# An antibody Fv against Treponema flavodoxin

Target, flavodoxin from Treponema: MKKLILTLLVGGLLMTGAFAKTAFVYFSATGTTERMAKNAAHAMEADIFEIQPVQKYTKADLNWRNKKSRATVECNDPENRPAIANKIDISDYDTIVLCYPIWWGRAPKIVCTFVENQNWSGKKLGTLCTSGSSGLGKRL

Starting Fv, with heavy (HC) and light (LC) chains each numbered sequentially: VH: DVKLVESGGGLVKPGGSLKLSCAASGFFFILYAMSWVRQTPEKRLEWVAIIQLLSDDVYYSDSVKGRFTISRDNAKNTLYLQMSSLKSEDTAMYYCTRFERPQNTPYRMAYWGQGTSVTVSS VL: DIQMTQSPASLSASVGETVTITCRASGNIGNRVAWYQQKQGKSPQLLVYNANTLADGVPSRFSGSGSGTQYSLKINSLQPEDFGSYYCQHLYSSQITFGGGTKLEIK

Predicted starting complex, target first:
Amino acid sequence: MKKLILTLLVGGLLMTGAFAKTAFVYFSATGTTERMAKNAAHAMEADIFEIQPVQKYTKADLNWRNKKSRATVECNDPENRPAIANKIDISDYDTIVLCYPIWWGRAPKIVCTFVENQNWSGKKLGTLCTSGSSGLGKRL
Amino acid sequence: DVKLVESGGGLVKPGGSLKLSCAASGFFFILYAMSWVRQTPEKRLEWVAIIQLLSDDVYYSDSVKGRFTISRDNAKNTLYLQMSSLKSEDTAMYYCTRFERPQNTPYRMAYWGQGTSVTVSS
Amino acid sequence: DIQMTQSPASLSASVGETVTITCRASGNIGNRVAWYQQKQGKSPQLLVYNANTLADGVPSRFSGSGSGTQYSLKINSLQPEDFGSYYCQHLYSSQITFGGGTKLEIK
Repeated sequence: MKKLILTLLVGGLLMTGAFAKTAFVYFSATGTTERMAKNAAHAMEADIFEIQPVQKYTKADLNWRNKKSRATVECNDPENRPAIANKIDISDYDTIVLCYPIWWGRAPKIVCTFVENQNWSGKKLGTLCTSGSSGLGKRL
Repeated sequence: DVKLVESGGGLVKPGGSLKLSCAASGFFFILYAMSWVRQTPEKRLEWVAIIQLLSDDVYYSDSVKGRFTISRDNAKNTLYLQMSSLKSEDTAMYYCTRFERPQNTPYRMAYWGQGTSVTVSS
Repeated sequence: DIQMTQSPASLSASVGETVTITCRASGNIGNRVAWYQQKQGKSPQLLVYNANTLADGVPSRFSGSGSGTQYSLKINSLQPEDFGSYYCQHLYSSQITFGGGTKLEIK
């Protein structure tokens, strides 16, 4: 009966309901990471947020064979922190799952921008990466 | 309670090898760049190596390039320094450090371990 | 590579005095300067970063200043716990350079 379930959730499960709130936060340039993150968030009934770059990545920007492409230049510059256009507030979430593609064996620098601007105190962290070659995205 | 604990130091002959470890706790290890810094018997501080956050990008000082390898195991929250072809000049206290870069500020190194001693002597 | 020339190498002072330690960079480093205190037998402790920002818990008698190639650490009204060694540092994501150090001793 729906009323009995709601009574248990409100009265008896307050600690449980407050404990397990999860957000997926993803960056995706080609849509592969976006599909994976959306599917995982849906399966877990978790909220999902996109890291949106101020300057959107074009096909030319993503040309890995070009040493001068934006993505290659950004990945090779340890100081680079591409700006994020949108605010993502994770303060009310207990668990954060970061989702990103692997670029040259690393997270895209915009993911570094995101993580360095957050307060991680009291949170749990997981990672999901889209690549055939990287062990760097192991869940914590 | 950020904590960094180095281990693996000791006495080694020239040409030998050692592997240093730094156990990290109290923070999400994968989210931080990490470094090894050494202090010589003359009390000079010398940078050894850097490993970046969310990646395996590494940088070495010229004095150790080709001989030392910095690495990290994010699942074990552990930083490593594999040292090979050791020289007497490598004798030092080796510190593990954590980089910080809050938004719009330069890097800083607020957290240091206690150090582990390496002596290279015949 | 940037070199950091720190002076003086040693300095004697009495409790209550004010001292200044200087560090000169071989090129403009854009305030990417930190200062460390090291007490005998301990690891270095961050005092100042970004040239003039005090680290958490550092007493206000410490201050950093400078720009371009010239930077200073000032300690007002020395206390007994301030004696030890001090290091300046240029810090960048892909390389780090330390000054040679200053040993501050009780007179």

All structures and binding outcomes described here were computational predictions, and none was measured.

## Round 1

The starting design, the first reference, received four HC mutations: serine 55 to arginine, aspartate 57 to leucine, tyrosine 59 to glutamate and tyrosine 107 to isoleucine. HC Ser55 had packed against the target's Arg106, with which HC Asp57 formed a salt bridge. HC Tyr59 had rested on target Pro78, and HC Tyr107 had hydrogen-bonded to target Arg81.

The variant showed a large predicted loss in affinity. It could not be placed reliably, but trading a salt bridge for a positive charge near Arg106 plausibly contributed.

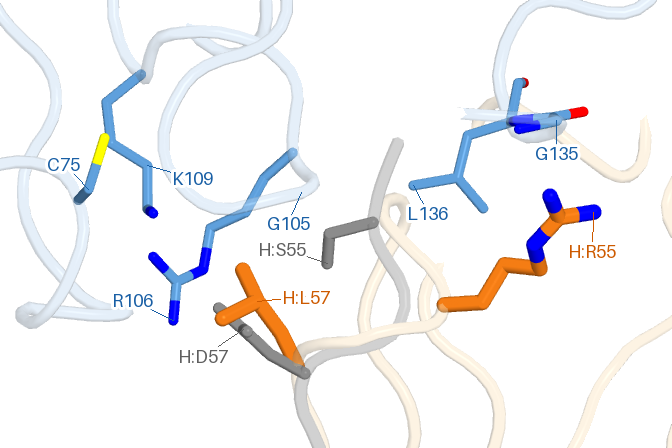
HC aspartate 57 to leucine and serine 55 to arginine, overlaid on the reference pose near target Arg106, with old side chains gray, new ones orange and target residues blue. Here and below, any dashes link polar atoms that lie close in one sampled model; a bond that most other predictions lack is treated as absent in the text.

## Round 2

The mutations were HC leucine 53 to valine and LC serine 93 to aspartate. The leucine had packed against target Cys112 and Glu116. The serine had touched target Pro78 and Glu79, hydrogen-bonding to the latter through both backbone and side chain.

The prediction was sharply reduced binding, with no dependable pose. Aspartate may have repelled Glu79, and valine may have fallen short of the helix bearing Cys112.

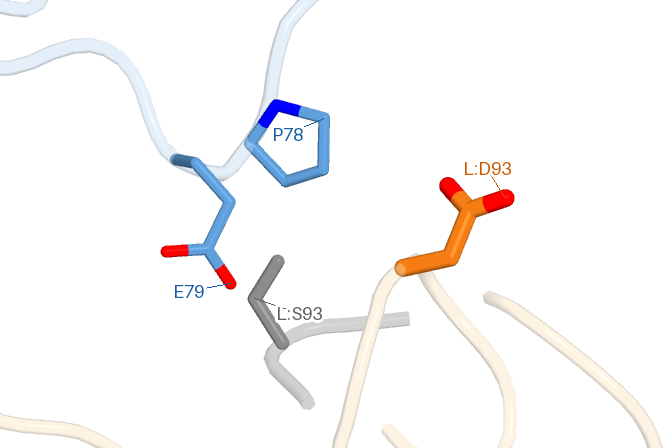
LC serine 93 to aspartate, overlaid on the reference pose beside target Pro78 and Glu79.

## Round 3

This round combined HC aspartate 56 to glycine, tyrosine 59 to histidine and arginine 101 to serine with LC serine 93 to threonine. HC Asp56 had grazed target Gly105, while HC Tyr59 and LC Ser93 met Pro78. HC Arg101, though near the like-charged Arg81, had packed on target Glu116 and held Glu79 by a salt bridge and a hydrogen bond to its backbone.

The modelled binder held on far more loosely than the reference. Its pose was uncertain, but losing the arginine's several interactions was one plausible cause.

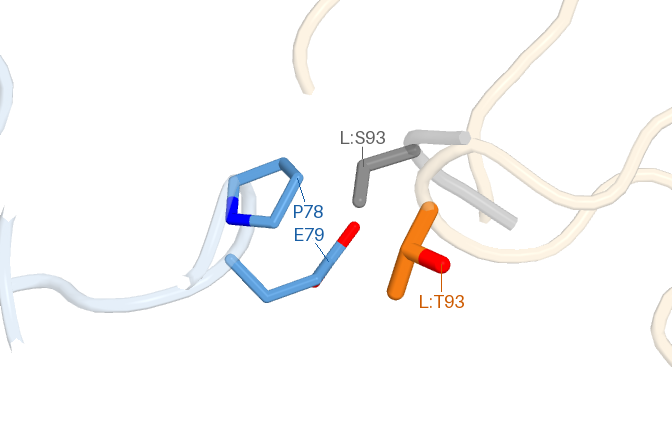
LC serine 93 to threonine, with target Pro78 and Glu79.

## Round 4

HC phenylalanine 28 to histidine was paired with LC serine 93 to alanine. The phenylalanine had lain against target Trp120, Lys123, Lys124 and Leu125, and the serine against Pro78 and Glu79.

A large gain in affinity was predicted, and this variant became the reference. HC His28 left Trp120, kept its packing on Lys124 and Leu125, and hydrogen-bonded to the Lys123 backbone. LC Ala93 kept the packing and backbone bond, losing only the hydroxyl's bond. A ring able to hydrogen-bond may have suited the exposed backbone, although neither mutation could be credited alone.

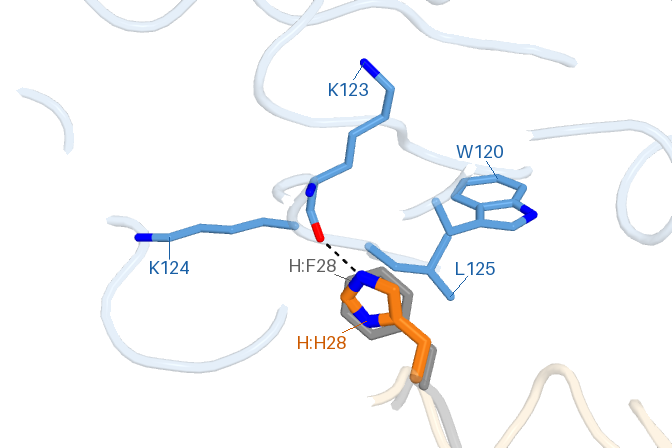
HC phenylalanine 28 to histidine, with target Trp120, Lys123, Lys124 and Leu125.

## Round 5

Next came HC serine 55 to asparagine and tyrosine 59 to asparagine, at the contacts with target Arg106 and Pro78, respectively.

The computed call was reduced binding. HC Asn55 gained a hydrogen bond to the target's Ala107 backbone, but HC Leu54 lost its own. HC Asn59 hardly reached Pro78, and HC Arg101 and LC Arg32 each lost a bond to Glu79. Aromatic rings stack well on proline, so removing the tyrosine may have loosened this loop's contacts.

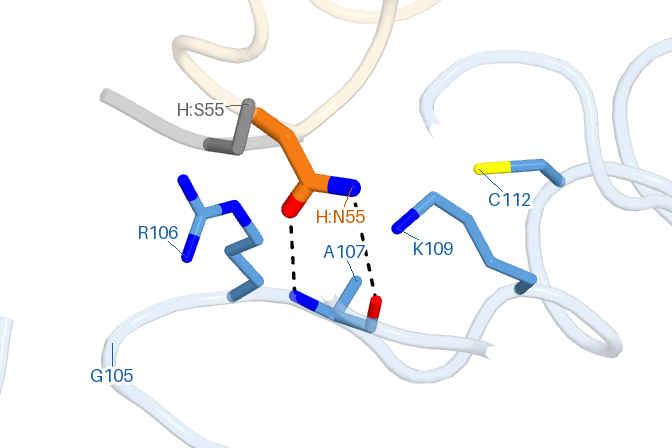
HC serine 55 to asparagine, with target Gly105, Arg106 and Ala107.

## Round 6

HC tyrosine 59 to leucine and arginine 101 to asparagine replaced the ring on target Pro78 and a salt-bridge partner of Glu79.

The binder was predicted to grip much more loosely than the reference. HC Leu59 packed on Pro78 and Glu79, but HC Asn101 retained only the Glu116 contact, and the LC lost several contacts with the Glu79 loop. A short, neutral amide probably could not replace arginine's reach and charge.

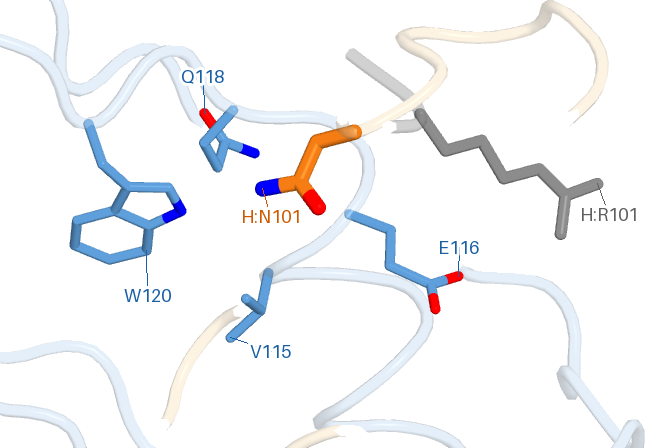
HC arginine 101 to asparagine, with the old binder overlaid on the new pose near target Val115 and Glu116.

## Round 7

The mutations were HC leucine 31 to methionine and LC tyrosine 92 to phenylalanine. The leucine had occupied a hydrophobic patch of target Val115, Trp120 and Leu125, and the tyrosine had packed on Glu79.

The model indicated a loss in affinity. Both new residues touched the same partners as before, so the contacts did not explain it.

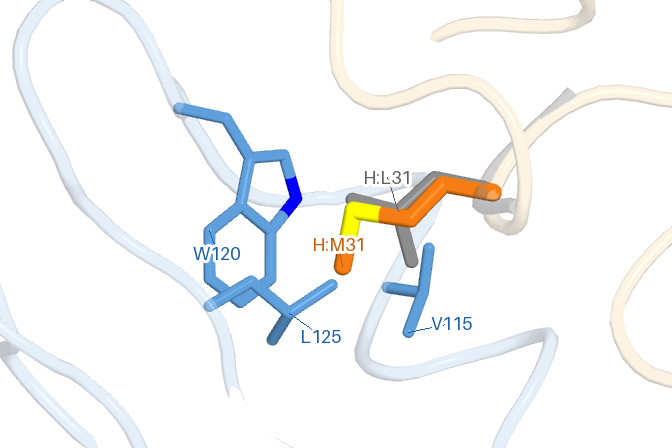
HC leucine 31 to methionine, with target Val115, Trp120 and Leu125.

## Round 8

HC isoleucine 30 to proline, arginine 101 to tyrosine and glutamine 103 to leucine accompanied LC alanine 93 to glycine. HC Ile30 had brushed target Leu125, and the HC Gln103 backbone had hydrogen-bonded to Glu116 and Asn117. HC Arg101 and LC Ala93 had both bound Glu79.

The predicted effect was greatly reduced binding, and no reliable pose emerged. Besides the lost charge, proline and glycine may have disturbed their loops' conformations.

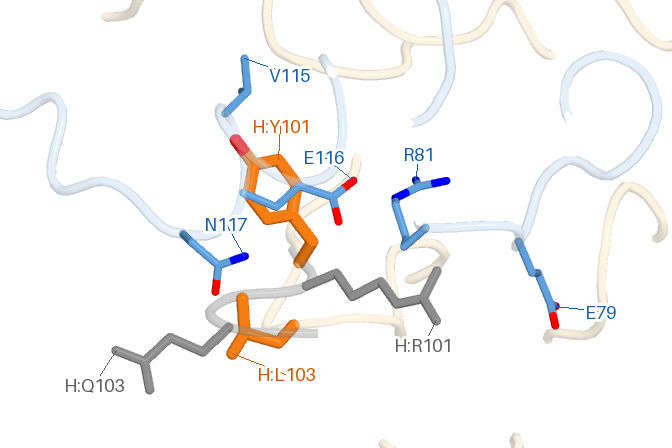
HC arginine 101 to tyrosine and glutamine 103 to leucine, with target Glu79, Arg81, Glu116 and Asn117.

## Round 9

HC arginine 101 to lysine and tyrosine 107 to phenylalanine altered two residues that touched target Glu79. The tyrosine had also hydrogen-bonded to Arg81.

The computed hold was far looser than the reference's. HC Lys101 packed on Glu79, Arg81 and Glu116 without a salt bridge or hydrogen bond, and HC Phe107 lost the Arg81 bond. Farther away, HC His28 left Lys124 and Leu125. Positive charge alone seemed insufficient, perhaps because arginine's flat guanidinium can bond in several directions, though the missing hydroxyl may have shared the cost.

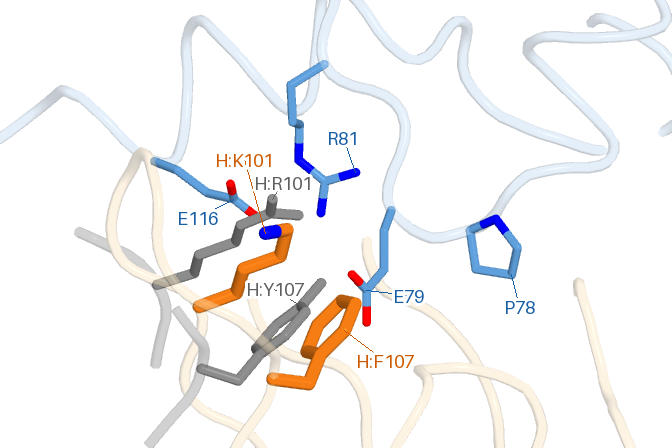
HC arginine 101 to lysine and tyrosine 107 to phenylalanine, with target Pro78, Glu79, Arg81 and Glu116.

## Round 10

HC histidine 28 to leucine and leucine 31 to valine changed the residues on target Lys123 to Leu125 and on the neighboring hydrophobic patch.

Predicted affinity stayed level with the reference, which was kept. HC Leu28 packed on Trp120, HC Val31 kept Val115 and Trp120, and HC Ile30 took over Leu125. Redistributed nonpolar packing may have offset the hydrogen bonds lost at HC positions 28, 54, 101 and 107.

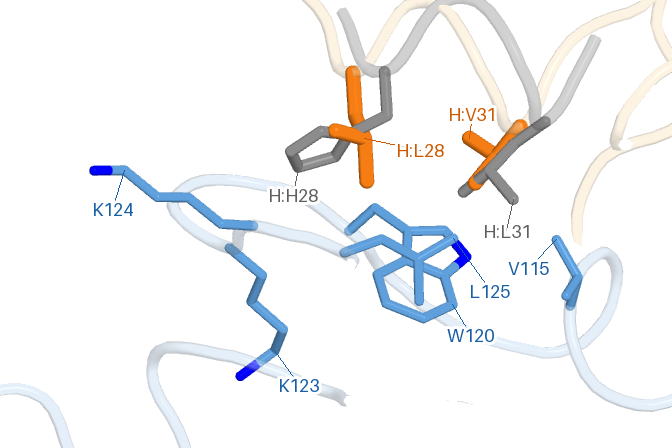
HC histidine 28 to leucine and leucine 31 to valine, with target Val115, Trp120 and Leu125.

## Round 11

HC isoleucine 30 to leucine, leucine 31 to arginine and leucine 54 to phenylalanine joined LC tyrosine 92 to arginine. The first two positions had touched target Leu125, the second also Val115 and Trp120. HC Leu54 had packed on Val115 and Ala107, bonding to the latter's backbone, and LC Tyr92 had met Glu79.

Binding was predicted to weaken. The pose shifted, with HC Leu30 on Trp120, HC Arg31 bonding to the Glu116 and Gln118 backbones, and HC Phe54 reaching Leu98, Val111 and Cys112. HC His28 lost its former contacts, and LC Arg92 only skimmed Glu79. The bulkier side chains may have displaced the binder.

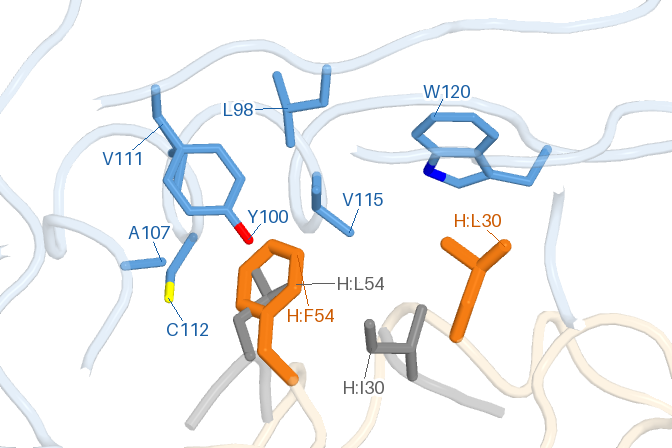
HC leucine 54 to phenylalanine and isoleucine 30 to leucine, with target Leu98, Ala107, Val111, Cys112 and Trp120.

## Round 12

HC proline 102 to asparagine and LC serine 94 to threonine changed residues in glancing contact with target Glu116 and Pro78, respectively.

The modelled binder held on about as tightly as the reference, which remained in place. LC Thr94 packed on Pro78, while HC Asn102 only brushed Glu116 and Asn117. Both positions appeared peripheral.

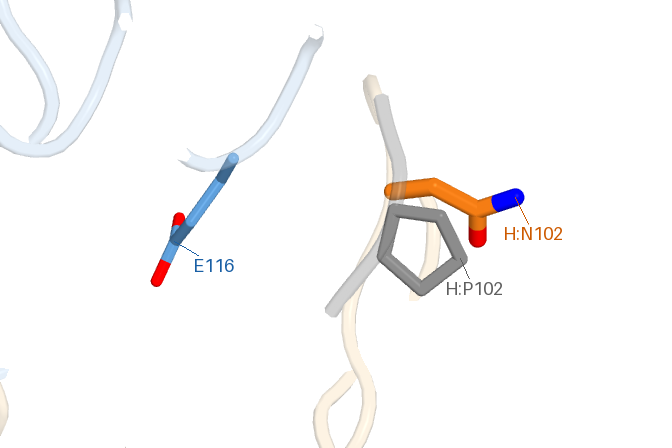
HC proline 102 to asparagine, with target Glu116.

## Round 13

The HC mutations were histidine 28 to methionine, leucine 53 to tyrosine, asparagine 104 to aspartate and tyrosine 107 to alanine. In that order, the old residues had bound target Lys123 to Leu125, packed on the Cys112 helix, grazed Arg81 and Asn117, and contacted Glu79 and Arg81.

A large loss in affinity was computed, without a trustworthy pose. Crowding at the helix and a gap beside Arg81 were both possible reasons.

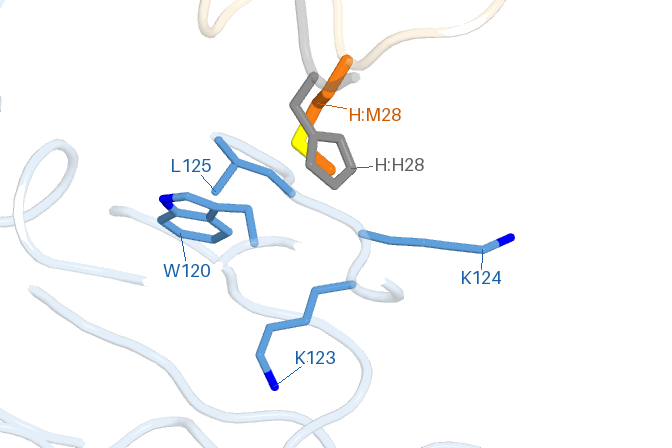
HC histidine 28 to methionine, with target Trp120, Lys123, Lys124 and Leu125.

## Round 14

HC alanine 33 to serine, at a position without steady target contact, was paired with LC serine 94 to threonine, at the edge of target Pro78.

The prediction was essentially unchanged binding, and the reference stood. HC Ser33 still made no steady contact. LC Thr94 and HC Leu54 gained packing, which may have balanced the loss of LC Arg32's salt bridge to Glu79.

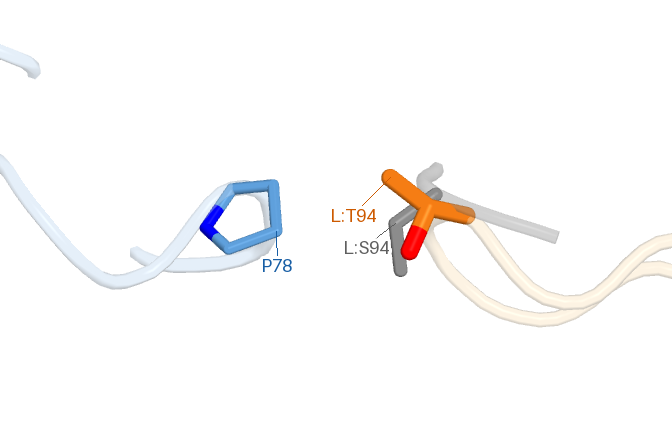
LC serine 94 to threonine, with target Pro78.

## Round 15

HC aspartate 56 to proline and glutamine 103 to glutamate were combined with LC valine 33 to phenylalanine and tyrosine 92 to threonine. The aspartate had grazed target Gly105, and the glutamine's backbone had bonded to Glu116 and Asn117. The valine had lacked steady contact, and the tyrosine had packed on Glu79.

The binder was predicted to hold on more tightly and became the reference. HC Pro56 lightly touched Gly105, Arg106 and Leu140, and HC Glu103 kept only the Glu116 bond. LC Thr92 skimmed Glu79, and LC Phe33 stayed clear of the target. These contacts did not explain the gain, although proline may have stiffened its loop favorably.

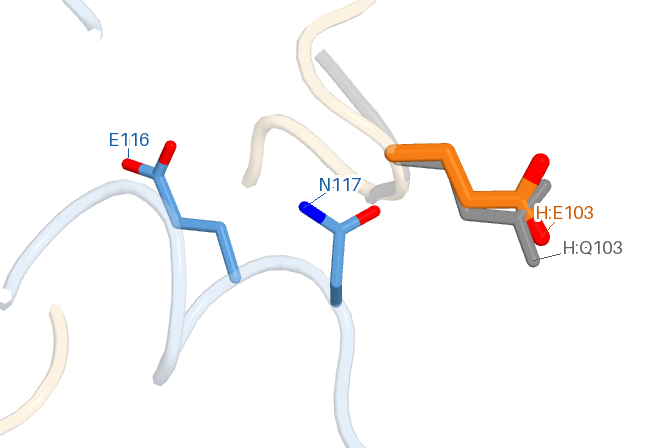
HC glutamine 103 to glutamate, with target Glu116 and Asn117.

## Round 16

HC proline 56 to glutamate and asparagine 104 to histidine accompanied LC arginine 32 to alanine and threonine 92 to glycine. The proline had brushed target Gly105, Arg106 and Leu140, and the asparagine Arg81, Thr113, Glu116 and Asn117. The arginine had formed a salt bridge with Glu79, which the threonine grazed.

Predicted affinity fell far below the reference. HC His104 packed on Asn117 and hydrogen-bonded to it, but HC Glu56 and LC Ala32 made no steady contact, and LC Gly92 remained marginal. The salt bridge had vanished without net cost in round 14, so greater loop flexibility may also have contributed.

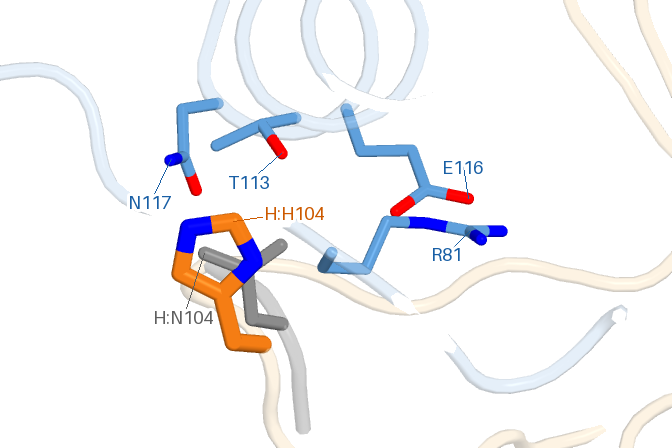
HC asparagine 104 to histidine, with target Arg81, Thr113, Glu116 and Asn117.

## The resulting design

The best design came from round 15 and carried the mutations of rounds 4 and 15. It had a confidently modelled interface and was predicted to bind far better than the start.

Final sequence: VH: DVKLVESGGGLVKPGGSLKLSCAASGFHFILYAMSWVRQTPEKRLEWVAIIQLLSPDVYYSDSVKGRFTISRDNAKNTLYLQMSSLKSEDTAMYYCTRFERPENTPYRMAYWGQGTSVTVSS VL: DIQMTQSPASLSASVGETVTITCRASGNIGNRFAWYQQKQGKSPQLLVYNANTLADGVPSRFSGSGSGTQYSLKINSLQPEDFGSYYCQHLTASQITFGGGTKLEIK

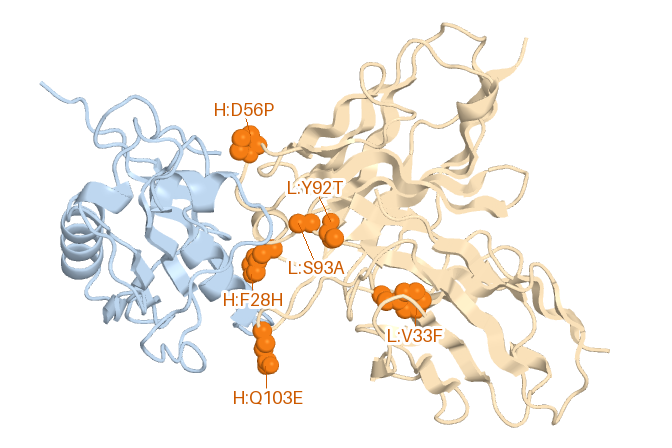
The final complex, with the target pale blue, the binder pale orange and side chains that differ from the start as orange spheres.

## What the target wants

Because mutations always came in groups, preferences at single positions remained inferences. Around target Pro78, Glu79 and Arg81, the predictions favored arginine at HC 101 and tyrosines at HC 59 and 107, since every variant replacing one of them fared worse. LC Arg32 added a salt bridge there, and a small alanine suited LC 93.

On the target's Val115, Trp120 and Leu125 patch, the predictions favored a branched hydrophobic residue at HC 31. Histidine at HC 28 could bond to the adjacent Lys123 backbone, though leucine there, paired with valine at HC 31, did about as well. The best design also kept leucines at HC 53 and 54 against Cys112 and Ala107, and aspartate at HC 57 opposite Arg106, with proline beside it.

The predictions argued against like charges near Glu79 or Arg106, bulkier replacements for the interface leucines, and accepting an extra hydrogen bond at the expense of established contacts.